# Redesigning a nanobody against NAD(P)H dehydrogenase (quinone)

The surface covered by this nanobody, on an NAD(P)H dehydrogenase (quinone) from Alphaproteobacteria, combined a helical face bearing acidic side chains with neighbouring loops of nonpolar residues and arginines. All structures and binding effects described here were computed rather than measured.

Target sequence: MNVLLIFAHPEPQSFTGALLDRAKAVLEADGHNYEVSDLYGEKFDPVADRRDFKTVADPDYFSFQTEQALAEEQDGFAEDIRREQARVTRAELIVFLFPLWWGGPPAIVKGWFDRVMSYGFGYVDGARYDRGLFRGRFAMTCIPTGGTPERFSKGSTYGPIETVLWPFQHCAIRYTGLTLLDDFIAYATPRVDQVQREVYLEQWATHLRAGLAQAEAELQPIEIRRGAISTRPLQFEPQAVIE

Starting nanobody: QVQLQESGGGLVQAGGSLRLSCAASGNFSRLFNMGWYRQAPGKERELVASIISHGIADYADSVKGRFTISRDNAKNTVYLQMNSLKPEDTAVYYCAAQTLLQALLNGMNLAKADYWGQGTQVTVSS

Here is the predicted structure of the unmutated complex.
Amino acid sequence: MNVLLIFAHPEPQSFTGALLDRAKAVLEADGHNYEVSDLYGEKFDPVADRRDFKTVADPDYFSFQTEQALAEEQDGFAEDIRREQARVTRAELIVFLFPLWWGGPPAIVKGWFDRVMSYGFGYVDGARYDRGLFRGRFAMTCIPTGGTPERFSKGSTYGPIETVLWPFQHCAIRYTGLTLLDDFIAYATPRVDQVQREVYLEQWATHLRAGLAQAEAELQPIEIRRGAISTRPLQFEPQAVIE
Amino acid sequence: QVQLQESGGGLVQAGGSLRLSCAASGNFSRLFNMGWYRQAPGKERELVASIISHGIADYADSVKGRFTISRDNAKNTVYLQMNSLKPEDTAVYYCAAQTLLQALLNGMNLAKADYWGQGTQVTVSS
């Protein structure tokens, strides 16, 4: 399969970084292709504005959707957006790896969604959820958190984890038509010793393999005008970080 | 400018099949919404089927289960496979198309499409 790993942590040696490294190892060992969007390492700009566009639909009034529609039509997105959209287009599975900060993903992940999953590419009117543009493709979230499972229970400190994740998982990911596979959540990560860290990494490897097997069994061709996955040759080599 | 050219019309007996094609040409690369309208003599144009570039299709109730719309984005071509044809399917069939910006501004409504073909006659005899 072609996998896009979206990594959002400022520290490569963080536990989120360790989860990324284990995902790469699994994908390489099992013969999958992957790319990494290292949002912090690449200094991805999270702010949506006119700098997103080489084209101009209305120079006197900034309508974000209108400018996105024209850019989609005329290949008028800024290079960073085009690069991420090309990565998304090639991906059959998108794995989001990020810590839970302030009850959600880090701001840079939201900015990635805002700028990359644009009108005409990520969504259009009348095509959402089971009719979404990315139906037949998959997503997964891999989320370390400082909170314990008890603190995320009903009636406890943070409320149910599924409620906390709803805005990102349901209102953003599923909205595009991506089938969201079972999430992986690593609880209380600052409080665990090295033995428990290795248990989490092994559980993550097993979880990722199960999700890959499900996605391969259920994968459907979709046609995205920018080279639907089913029409592109697979790359068999991992993308090098430094070339 | 976009130019749309229909083909595949003709005369067929009731219960038969036809396949219509519509090829788009011009100095554009991306048509978003494409589809088919039909107009019988003395009647208004009606939507038959539409399909967006991402493969999501919609059909008129009168043709569901009998007609299938598809598209080949590499060839900028849309197809209408018409099975189990009935005399009431007799009409001139028109191809229509919208760009993404037109669909956003005017709604995904091919009745307001800027690009139309010249039409191809389909006649279904009893």

Residues were numbered sequentially along each chain, not by an antibody scheme. Initially, the nanobody's CDR3 loop lay against the helical face and the target's Tyr119, CDR2 met the target's Arg131 and Leu133, and CDR1 reached the target's Glu72 and Val124. Each mutant was made from and compared with the best design so far, called the reference.

## 1. R30Y, F32L and L101F

Together, R30Y, F32L and L101F were expected to weaken binding. In CDR1, Arg30 had formed a salt bridge with the target's Glu72, and Phe32 had packed against the target's Val124. In CDR3, Leu101 had rested on the target's Thr66. The mutant could not be placed reliably, so the responsible substitution remained unknown.

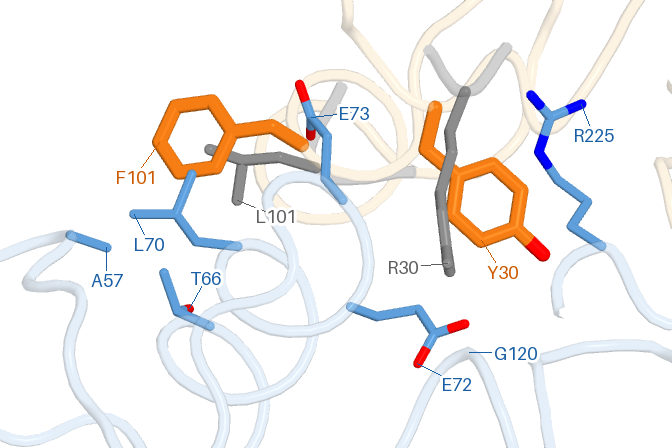
R30Y and L101F overlaid on the reference pose near target Thr66, Glu72 and Glu73, with old side chains gray, new ones orange and target residues blue. Only one of the repeated predictions is pictured each time, with dashes for its possible hydrogen bonds; the discussion ignores those that don't recur across predictions.

## 2. L101D

Judged against the reference, L101D greatly diminished predicted binding. Besides touching the target's Thr66, Leu101 had hydrogen-bonded through its backbone to the target's Glu73. No dependable pose emerged with aspartate, whose short, polar side chain was probably a poor replacement for leucine against the helix.

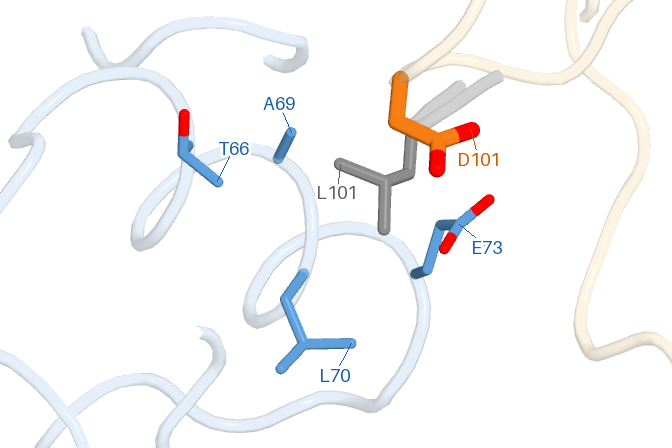
L101D beside target Thr66, Ala69, Leu70 and Glu73.

## 3. L104A

In silico, the affinity of the L104A mutant improved over the reference. Leu104 in CDR3 had packed against the target's Gln65, Thr66 and Tyr119, whereas alanine kept only Tyr119 and the pose shifted. Lost contacts could not explain a gain, but the smaller side chain may have let the loop settle more favorably. This mutant became the reference.

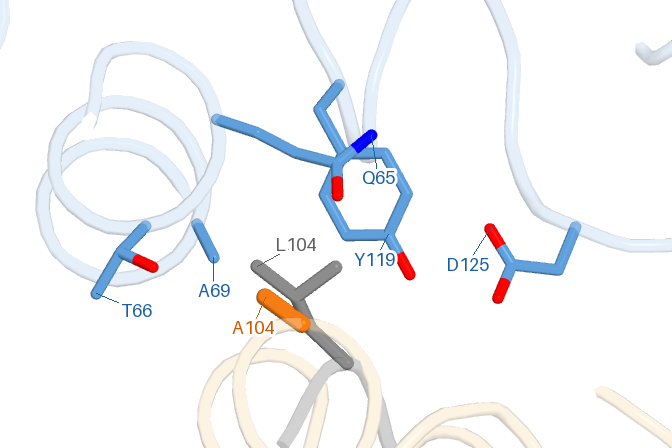
L104A beside target Gln65, Thr66 and Tyr119.

## 4. S29G and A104F

Combining S29G with A104F sharply weakened predicted affinity. Ser29 in CDR1 had hydrogen-bonded to the backbone of the target's Glu73, which glycine scarcely reached. Phe104 restored contact with the target's Gln65 and Thr66, but the pose moved and the binder's Leu100 lost its packing and hydrogen bond with Glu73. Either the missing hydroxyl or the added bulk could have been responsible.

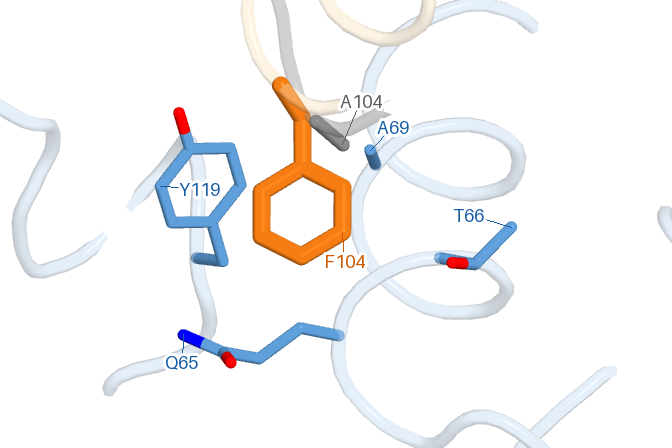
A104F beside target Gln65, Thr66, Ala69 and Tyr119.

## 5. I56V

With I56V, the modelled complex stayed about as stable as before. Ile56 in CDR2 had packed against the target's Arg131, while the shorter valine only grazed Arg131 and Arg135. The pose shifted and the binder's Ser29 lost its hydrogen bond, apparently at little net cost. The reference was retained.

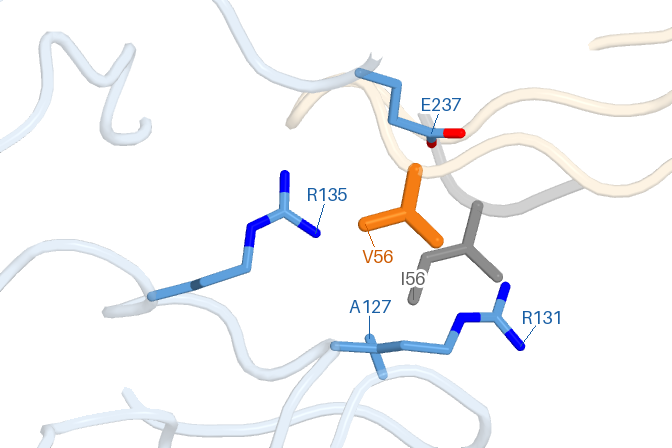
I56V near target Arg131 and Arg135.

## 6. I52E, S53D and T99I

The binder with I52E, S53D and T99I was predicted to bind far less avidly than the reference. In CDR2, Ile52 and Ser53 had only brushed the target's Val124 and Gly227, respectively, while Thr99 in CDR3 had hydrogen-bonded to the target's Glu73. No reliable pose was found. Two new charges may have been costly to bury, and isoleucine lacked threonine's hydroxyl.

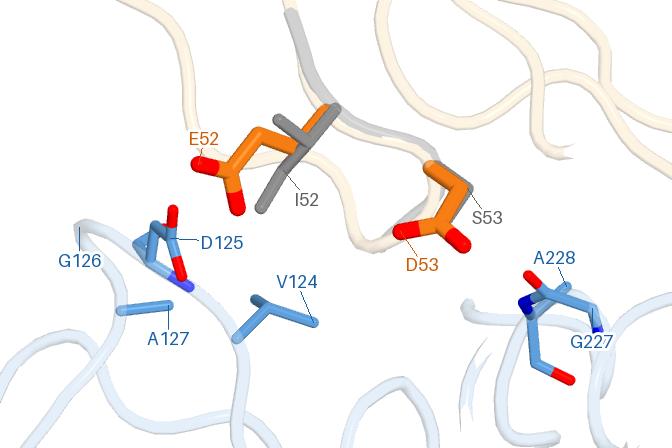
I52E and S53D overlaid on the reference pose near target Val124, Asp125 and Gly227.

## 7. I52T, S53N and L101R

The expectation for I52T, S53N and L101R was weaker binding. The pose shifted, and the binder's Thr52 made no stable contact, although its Asn53 reached the target's Thr231. Arg101 kept the backbone hydrogen bond to the target's Glu73 and packed on the target's Leu70, perhaps through its long aliphatic stem. These contacts did not explain the decline.

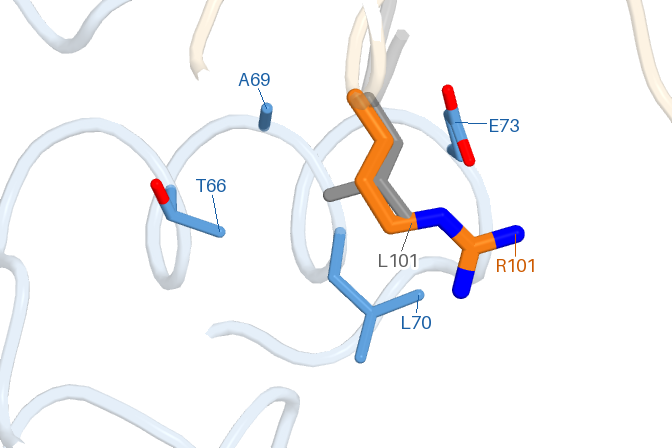
L101R beside target Thr66, Leu70 and Glu73.

## 8. S53I, L100Y and A103V

Relative to the reference, S53I, L100Y and A103V conferred much poorer predicted binding. The binder's Ser53 and Ala103 had made only glancing contacts, but its Leu100 had nestled among the target's Ala69, Glu72, Glu73, Tyr119 and Gly120. The mutant's position was uncertain. Tyrosine may have overfilled that site, although the other two substitutions also added bulk.

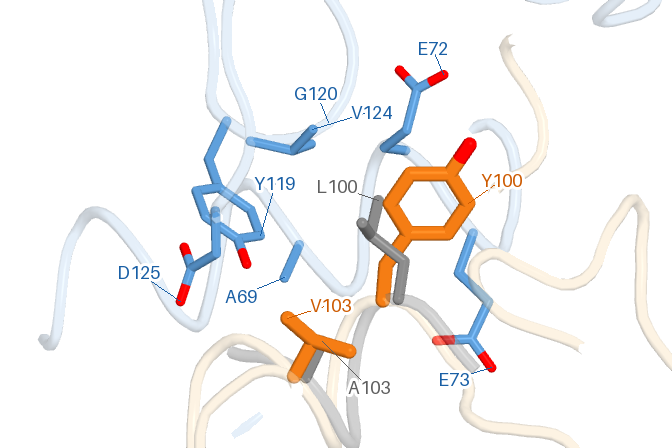
L100Y and A103V near target Ala69, Glu72, Glu73, Tyr119 and Asp125.

## 9. I52F and I56V

The computed affinity of the I52F and I56V mutant rose above that of the reference. Where Ile52 had merely skimmed the target's Val124, phenylalanine packed on the target's Gly126 and Ala127, whose small size probably left room for a flat ring. Val56 now packed against the target's Arg131 and Arg135, and the binder's His54 gained a hydrogen bond to the Arg131 backbone.

Because I56V alone had been neutral, the gain pointed to I52F, possibly helped by the smaller neighbour. Both substitutions were carried forward.

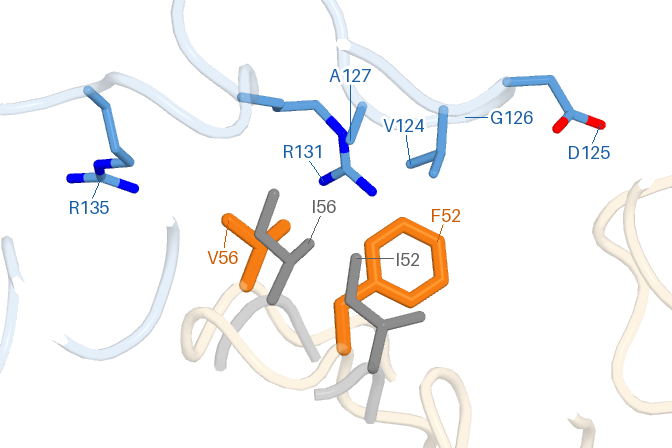
I52F and I56V near target Gly126, Ala127, Arg131 and Arg135.

## 10. F32Y, T99V and A103V

The combination of F32Y, T99V and A103V markedly lowered predicted affinity. The binder's Phe32 had packed on the target's Val124, while its Thr99 and Ala103 had lightly touched the target's Glu73 and Tyr119, respectively. No trustworthy pose resulted. Modest as each substitution was, a hydroxyl at a nonpolar contact or branching at position 103 could have disturbed the fit.

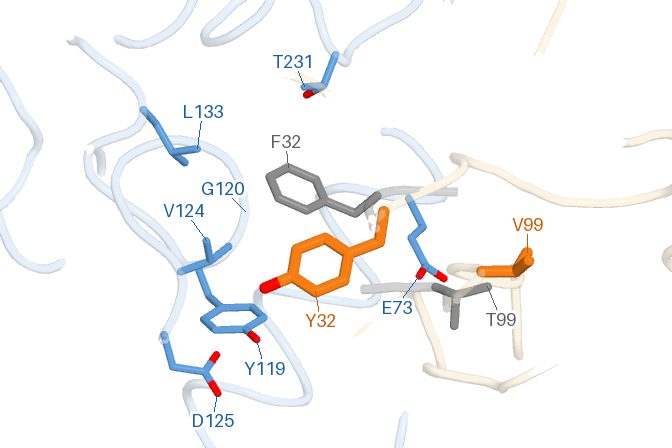
F32Y and T99V overlaid on the reference pose near target Glu73, Tyr119 and Val124.

## 11. L101N

Owing to L101N, the modelled complex weakened greatly. Leu101 had supplied a backbone hydrogen bond to the target's Glu73, which asparagine could in principle have kept, yet the mutant had no convincing pose. Since neutral asparagine fared as poorly as aspartate, charge alone seemed an insufficient explanation. Leucine's nonpolar bulk probably helped seat the loop.

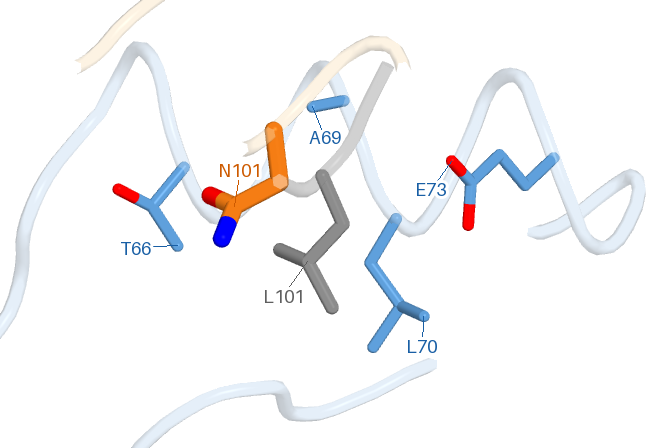
L101N overlaid on the reference pose beside target Thr66, Leu70 and Glu73.

## 12. L101E and A103W

The binder carrying L101E and A103W was expected to bind much less tightly than the reference. Glutamate replaced the leucine whose backbone had bonded to the target's Glu73, and tryptophan replaced an alanine just within reach of the target's Tyr119. The binding geometry was unresolved. Loss of the nonpolar leucine and crowding by tryptophan were both plausible causes.

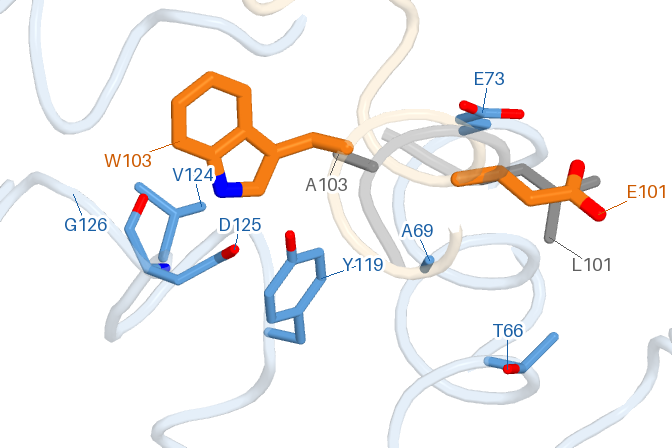
L101E and A103W overlaid on the reference pose near target Glu73, Tyr119 and Asp125.

## 13. R30G, S53P and Q102R

R30G, S53P and Q102R were together predicted to strengthen binding. Glycine gave up Arg30's salt bridge with the target's Glu72, but also removed a positive charge lying close to the target's Arg232. The binder's Pro53 made only faint contacts, and its position 102 had no stable contact before or after.

As the pose shifted, the binder's His54 left the target's Ala228, gained a hydrogen bond to the target's Gly132 backbone and packed on its Arg135. Reduced repulsion or a better-seated CDR2 may have helped, but no substitution was isolated. All three were kept.

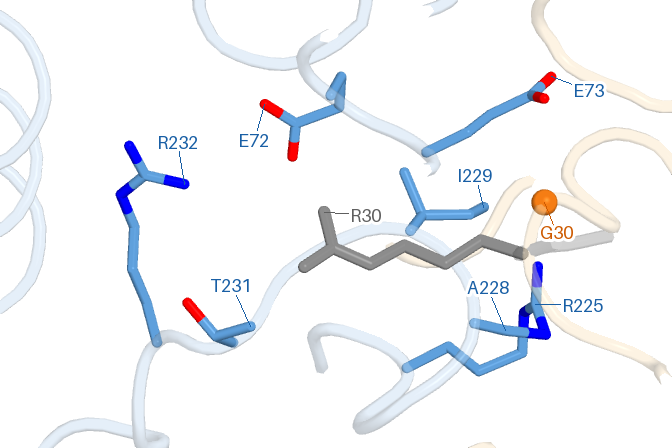
R30G near target Glu72, Glu73, Arg225 and Arg232.

## 14. L31I, F32N and A104I

Against the reference, L31I, F32N and A104I substantially diminished predicted binding. The binder's Ile31 backbone and Asn32 both hydrogen-bonded to the target's Arg225, but Phe32's packing on the target's Val124 was gone. Ile104 touched the same target residues as alanine, Gln65 and Tyr119. In the shifted pose, the binder's Leu100 lost its hold on the target's Glu73, as it had in the Phe104 mutant, again suggesting crowding at position 104.

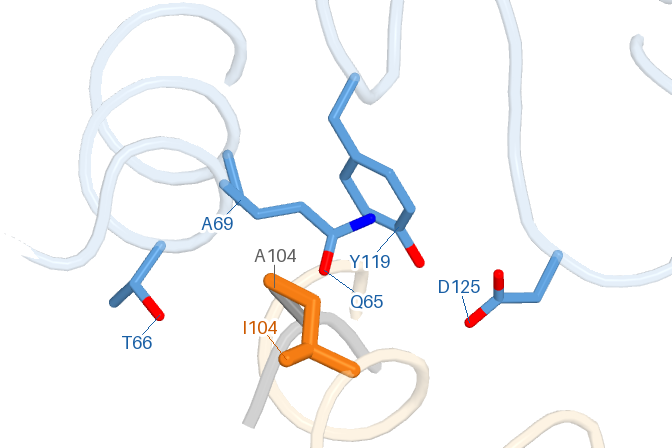
A104I beside target Gln65, Thr66 and Tyr119.

## What the predictions favored

The best design was mutant 13, carrying R30G, I52F, S53P, I56V, Q102R and L104A. It was predicted to bind far better than the starting nanobody, although its interface was modelled with only moderate confidence.

Final nanobody: QVQLQESGGGLVQAGGSLRLSCAASGNFSGLFNMGWYRQAPGKERELVASIFPHGVADYADSVKGRFTISRDNAKNTVYLQMNSLKPEDTAVYYCAAQTLLRAALNGMNLAKADYWGQGTQVTVSS

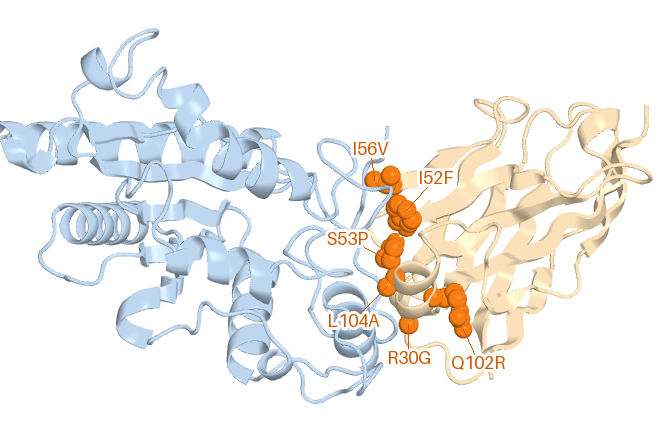
The final complex, with the target pale blue, the binder pale orange and the side chains that differ from the start as orange spheres.

Along the helical face, the predictions favored leucines at binder positions 100 and 101, both with backbone hydrogen bonds to the target's Glu73, and a small side chain at 104 against the target's Tyr119. The binder's Ser29 and Leu105 added contacts with the target's Glu73 and Thr66, respectively.

On the target's loops, they favored an aromatic ring at binder position 52 over Gly126 and Ala127, and a modest nonpolar residue at 56 against Arg131 and Arg135. Also retained were Phe32 and Met108 on the target's Val124, His54 bonding to the target's backbone, and Asp58 paired with the target's Arg131, although none was tested alone.

The clearest thing to avoid was a short, polar side chain at binder position 101. Added bulk at 100, 103 or 104, acidic residues at 52 and 53, and replacement of Phe32 also accompanied poorer predicted binding, but only in combination with other substitutions.